# Designing a nanobody against a NifU-like protein

The target is a NifU-like protein from Bacillota: MNEHDKHHAEKEVLDSLHGKYSETVIDHAKNPRNLGSLPKSDGFAQSMSAECGDTLSMWVSVQNDTITRATFWTDGCVPTLASGSITTVLAKGRSVQEAKSISKDEIMEALGGLPEVHEHCAEWAAETLNMAIEDYLELARIKRKNLT

The starting nanobody, numbered sequentially like the target, is: DVQLVESGGGLVQPGGSLRLSCAASGRTDRGPFIGWFRQAPGKEREFVVAIFVNGSTYDAVSLEGRFTISRDNAKNTVYLQINSLRPEDTAVYYCASGAPSRVGGRPTPEDVDYWGQGTLVTVSS

The predicted pose of the binder on its target:
Amino acid sequence: MNEHDKHHAEKEVLDSLHGKYSETVIDHAKNPRNLGSLPKSDGFAQSMSAECGDTLSMWVSVQNDTITRATFWTDGCVPTLASGSITTVLAKGRSVQEAKSISKDEIMEALGGLPEVHEHCAEWAAETLNMAIEDYLELARIKRKNLT
Amino acid sequence: DVQLVESGGGLVQPGGSLRLSCAASGRTDRGPFIGWFRQAPGKEREFVVAIFVNGSTYDAVSLEGRFTISRDNAKNTVYLQINSLRPEDTAVYYCASGAPSRVGGRPTPEDVDYWGQGTLVTVSS
Repeated sequence: MNEHDKHHAEKEVLDSLHGKYSETVIDHAKNPRNLGSLPKSDGFAQSMSAECGDTLSMWVSVQNDTITRATFWTDGCVPTLASGSITTVLAKGRSVQEAKSISKDEIMEALGGLPEVHEHCAEWAAETLNMAIEDYLELARIKRKNLT
Repeated sequence: DVQLVESGGGLVQPGGSLRLSCAASGRTDRGPFIGWFRQAPGKEREFVVAIFVNGSTYDAVSLEGRFTISRDNAKNTVYLQINSLRPEDTAVYYCASGAPSRVGGRPTPEDVDYWGQGTLVTVSS
């Protein structure tokens, strides 16, 4: 009947994932939070995984030393998508320094774990967030220097 | 923060070819895609082709592969090669950059963060 196309195939792929991943990973892969760019963001980073060649981008907005928004984009698969998604959720509302401390272990715990072969995705997400925050800090330093 | 300036538009005959350029300046690495949209008279802007940070390209299926994008990172410039031009390709062509809000999707106008001012392509007779 309506075996129609992409939606049916996507459902079959996602259903097969329940044997591999936690419910949280599957949820964040099916319904990623904060996916997309953030125009006029305060910090940005883009990195490529040495493991698979995929790309992860993150944007942050900062107000009063607090991450007010975080967004991401990736061309990676389920574990990268879930790691990027949960990392933006963890970052929102934290101070800049607290967000820099978001670790691989914290991301893994929030996801309910990842298979060992995919644990690098959590580390990569933490690193990419840190790079976006460092971009913000460098731009802020330049701005302060120009005011003197 | 990002400025996109198109050039290369003009009047062409059906079956001809044209190459458009988009010169980018500012923090041009802030989005996963840069590409082209077009707007024919009386119609909505529609996606044409984009190149992503990983080098992948995506085009609108309805354009039958006649539109090819390339990038020169040293010049911060992208190019649109248009082949086998048809009268229905008459439109203002816009360079655009941004990020899709869904995985695997082709860019839509809502995904665009920065637009160029556009360059007119007219395909006569």

All structures and binding effects here are predictions, not measurements, and may be mistaken.

## The target's strands

The interface after N54G is predicted to be more stable than in the starting design. In the binder's CDR2, Asn54 donates a hydrogen bond to target Asp75, whereas glycine only grazes Thr55 and Asp75. Glycine's backbone freedom may suit this loop enough to outweigh the lost bond. The substitution is carried forward.

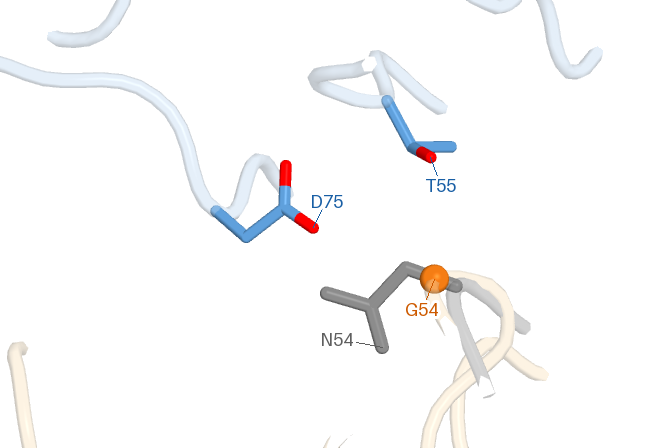
N54G near target Thr55 and Asp75, with the old side chain gray, the new one orange and target residues blue. Dashes in these pictures mark polar contacts in a single prediction; the discussion ignores those that don't recur across predictions.

With F52M in place, predicted binding is far weaker than for the best design so far. Both side chains at this CDR2 position rest on target Trp73, but a flexible methionine probably matches the flat indole less well than a rigid aromatic ring does. Phe52 stays.

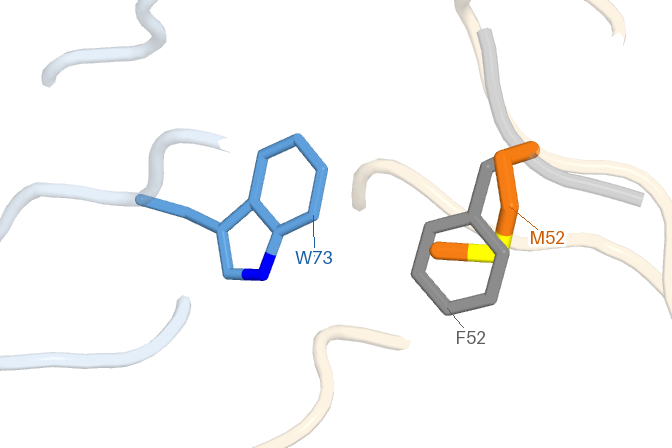
F52M beside target Trp73.

Together, R30W and P32I in CDR1 greatly weaken predicted binding. Binder Arg30 hydrogen-bonds to target Ser41 and lies against Phe44, while its backbone bonds to Trp59. Binder Pro32 sits on target Trp59 and Trp73. The candidate cannot be placed reliably on the target, and neither substitution can be blamed alone. Both are dropped.

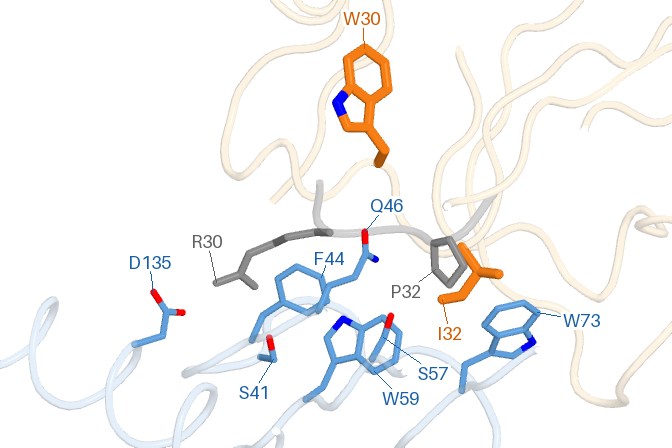
R30W and P32I with target Ser41, Phe44, Trp59, Trp73 and nearby residues.

V53L plausibly makes the modelled interface less stable. Leucine contacts target Gln46 and Thr55 just as valine does, but Val103 in the binder's CDR3 loses its contact with target Pro32. The longer side chain may nudge the binder out of position, and Val53 is retained.

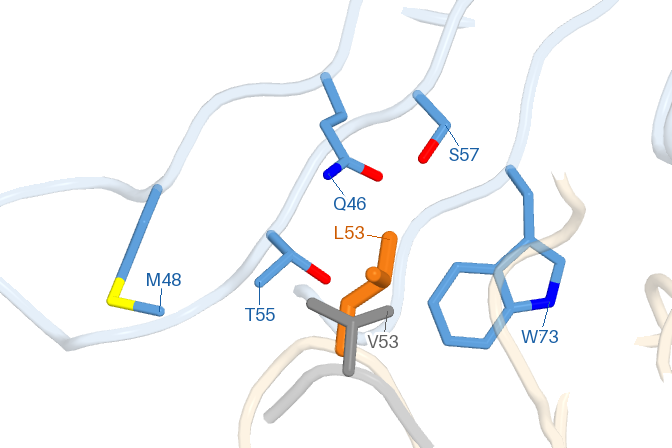
V53L among target Gln46, Met48, Thr55, Ser57 and Trp73.

## Polar contacts of CDR1 and CDR3

With D113T, binding is expected to be much weaker than for the best design so far. Asp113 in CDR3 hydrogen-bonds to target Ser37. Threonine keeps that bond and also lies against Pro39, so the contacts do not explain the decline. Aspartate's charge or shape may matter, and it stays.

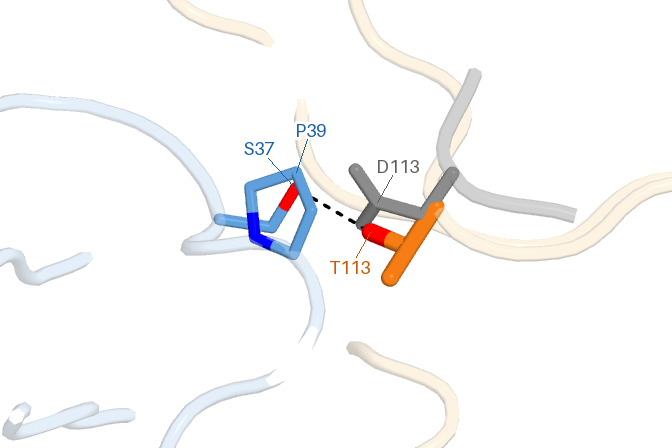
D113T beside target Ser37 and Pro39.

R27Y sharply weakens predicted binding. Arg27 in CDR1 forms a salt bridge with target Asp135, which neutral tyrosine cannot reproduce. The candidate has no dependable pose, so the lost charge cannot be separated from the effect of adding a bulky ring. It is set aside.

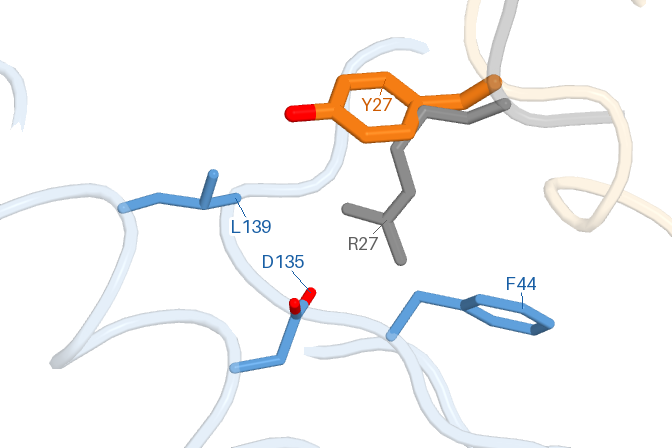
R27Y with target Phe44, Asp135 and Leu139.

The interface after G31Q is predicted to be more stable. Gly31 in CDR1 has no lasting target contact, and glutamine only brushes target Pro39, but other contacts shift. Binder Tyr114 now rests on Pro39, while binder Arg27 loses its salt bridge and binder Asp29 leaves target Phe44. The benefit may therefore be indirect, and the Arg27 bridge appears dispensable in this arrangement. Gln31 is carried forward.

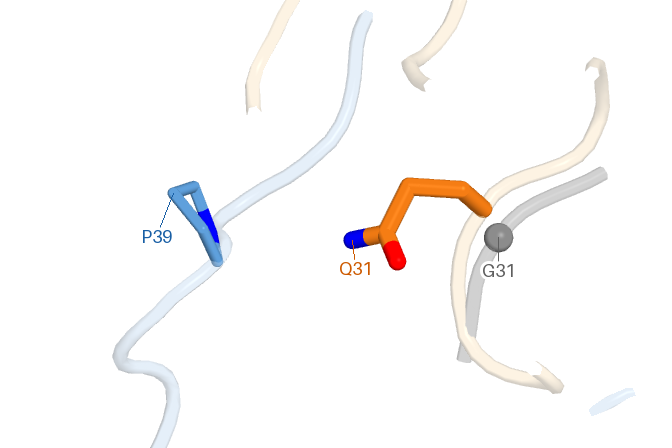
G31Q near target Pro39.

With D113G in place, computed binding is far weaker than for the best design so far. Glycine gives up the bond to target Ser37 and most of the contact with Pro39. Binder Arg30 also loses a salt bridge it has by now formed with target Asp135. New contacts from binder Arg30, Gln31 and Ala99, to target Ser41, Ser37 and Trp73 respectively, do not compensate. Taken with the threonine result, this suggests a need for the carboxylate itself, and Asp113 remains.

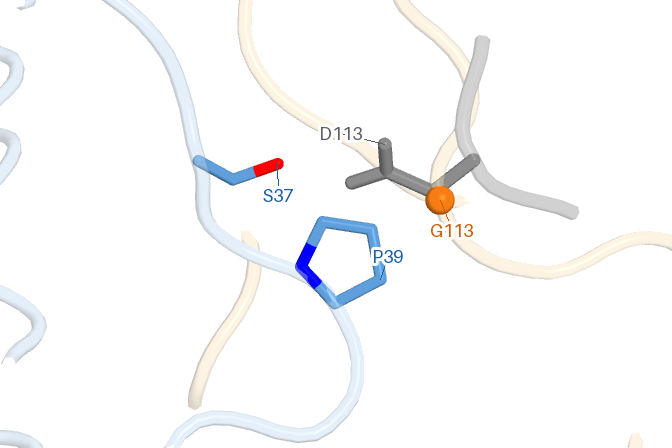
D113G beside target Ser37 and Pro39.

R30K and G98R together weaken predicted binding severely. The binder adopts a different pose, in which Lys30 merely skims target Met48 and Gly53 instead of engaging Phe44, Trp59 and Asp135 as arginine does. In CDR3, Gly98 lightly touches target Ser37, while Arg98 finds no stable partner. Keeping a positive charge at position 30 does not preserve the pose here, although either substitution could be responsible. Neither is kept.

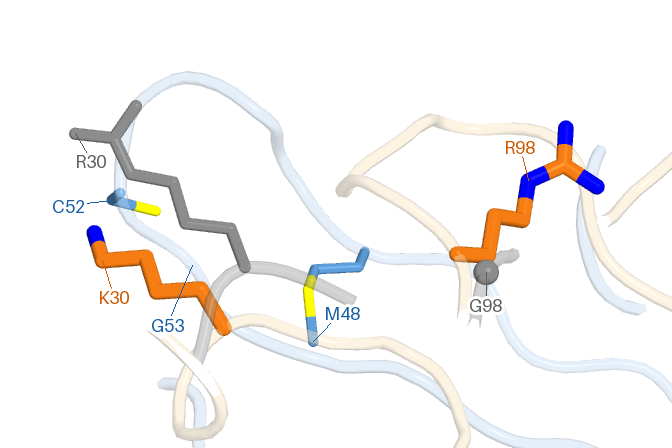
R30K and G98R near target Met48, Cys52 and Gly53, with the old binder laid onto the new pose.

## CDR3 beside target Leu35

The modelled interface after S101T and R106P is plausibly more stable. Ser101 brushes target Leu35, and threonine extends this light contact to Gly36. Position 106 has no persistent target contact as either arginine or proline. Both new residues could restrict the loop's motion, but the contacts explain little and the credit cannot be divided. Both are carried forward.

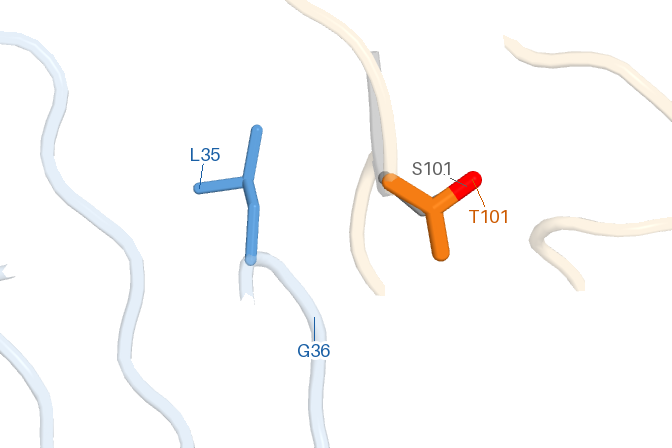
S101T beside target Leu35 and Gly36.

With R102S, predicted binding is about the same as for the best design so far. Either side chain only grazes target Leu35, which suggests that arginine's length and charge contribute little here. Arg102 stays.

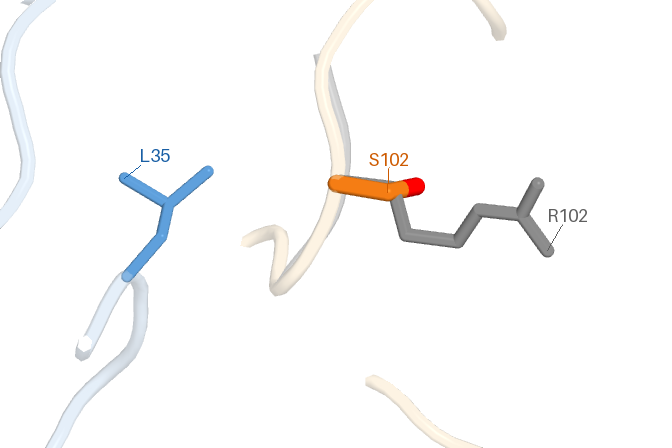
R102S near target Leu35.

T101I leaves predicted binding essentially unchanged. Isoleucine makes the same glancing contact with target Leu35 and Gly36 as threonine. Both are beta-branched, and the choice between a hydroxyl and more hydrocarbon seems unimportant at this edge. Thr101 is retained.

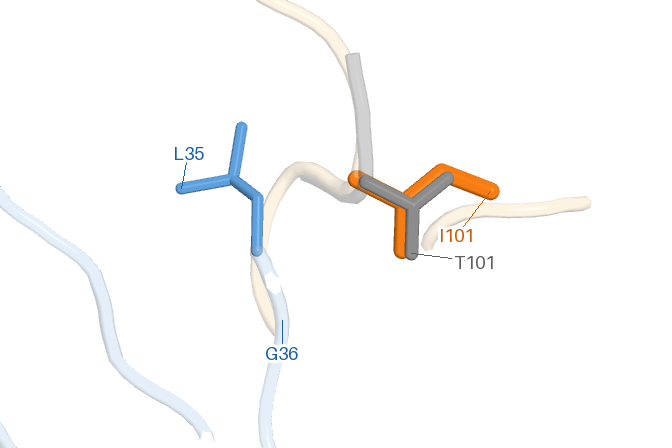
T101I beside target Leu35 and Gly36.

## Around target Ser37 and Trp73

The interface after Q31K is predicted to be much less stable. Glutamine lightly touches target Ser37 and Pro39, whereas lysine hydrogen-bonds to Ser37 and the backbone of Leu38. However, binder Tyr114 loses the Pro39 contact that appeared with G31Q. That packing may be worth more than the new bonds, which require a charged group to shed water. Gln31 stays.

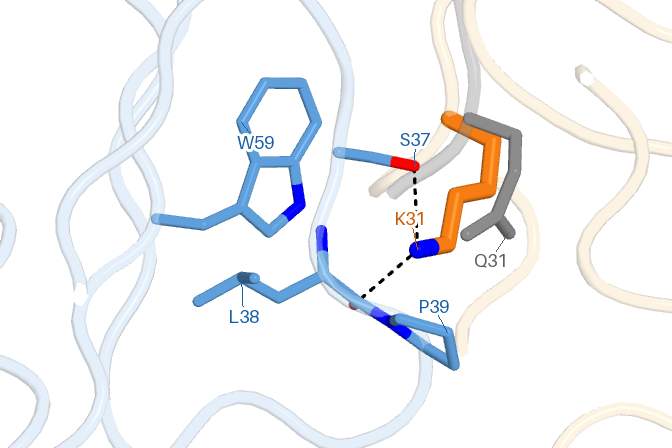
Q31K among target Ser37, Leu38, Pro39 and Trp59.

With P100R and R102K in place, expected binding falls far below that of the best design so far. Pro100 in CDR3 sits against target Trp73, but arginine only skims Leu35, Gly36 and Trp73. Binder Val103 also loses target Leu81, while Lys102 grazes Leu35 as before. Since position 102 tolerates serine, the loss of proline is the likelier cause, though it is not tested alone. Both substitutions are dropped.

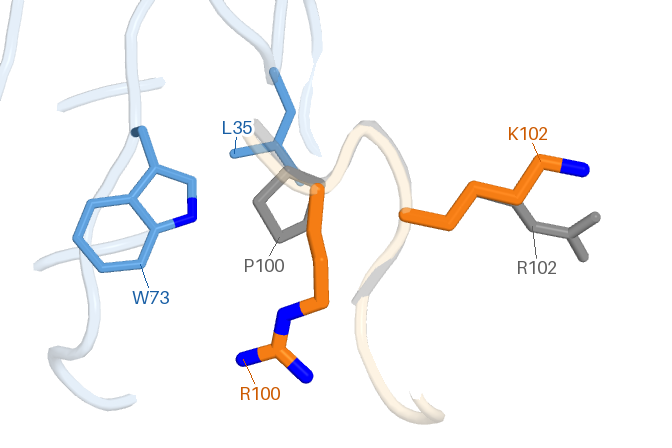
P100R and R102K near target Leu35 and Trp73.

P32F greatly weakens predicted binding. Binder Pro32 fits against target Trp59 and Trp73, and with phenylalanine no reliable pose emerges. As with the earlier candidate containing Ile32, a larger hydrophobic residue does not stand in for proline, whose compact ring probably both fits the site and shapes CDR1. Pro32 is retained.

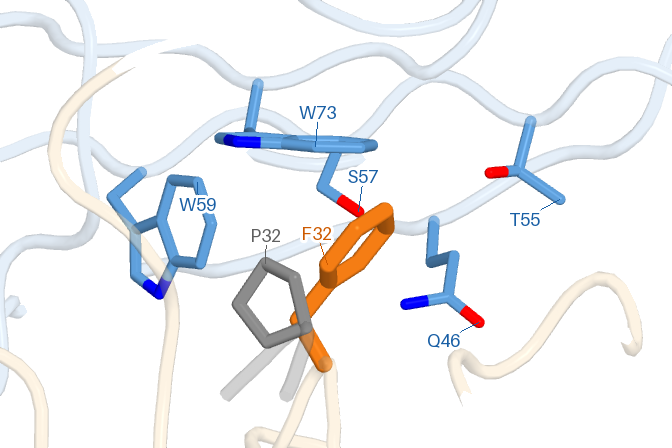
P32F among target Gln46, Thr55, Ser57, Trp59 and Trp73.

## The whole interface

The best design overall carries G31Q, N54G, S101T and R106P. It has a confidently modelled interface and is predicted to bind far better than the starting nanobody.

Its sequence is: DVQLVESGGGLVQPGGSLRLSCAASGRTDRQPFIGWFRQAPGKEREFVVAIFVGGSTYDAVSLEGRFTISRDNAKNTVYLQINSLRPEDTAVYYCASGAPTRVGGPPTPEDVDYWGQGTLVTVSS

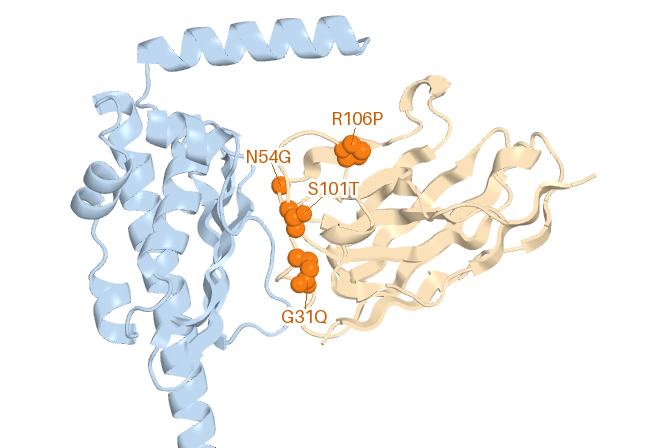
The final complex, with the target pale blue, the binder pale orange and side chains that differ from the start as orange spheres.

The predictions favor close, rigid packing around target Trp59 and Trp73, supplied by binder Pro32, aromatic Phe52, compact Val53 and Pro100. Binder Arg30 adds hydrogen bonds to target Ser41 and Trp59 and lies against Phe44, while hydrophobic Val103 covers target Pro32 and Leu81. Along the target loop from Gly36 to Pro39, the favored binder residues are small Ala99, acidic Asp113 and aromatic Tyr114, with neutral Gln31 nearby.

At the margins, the models prefer glycine to asparagine at binder position 54, favor Thr101 and Pro106 as a pair, and tolerate some variation at 101 and 102. They argue against enlarging positions 32 or 53, trading Phe52 for a flexible chain, removing the Asp113 carboxylate, or placing tyrosine at 27 or lysine at 31. On this target, an extra hydrogen bond appears to be a poor exchange for established packing.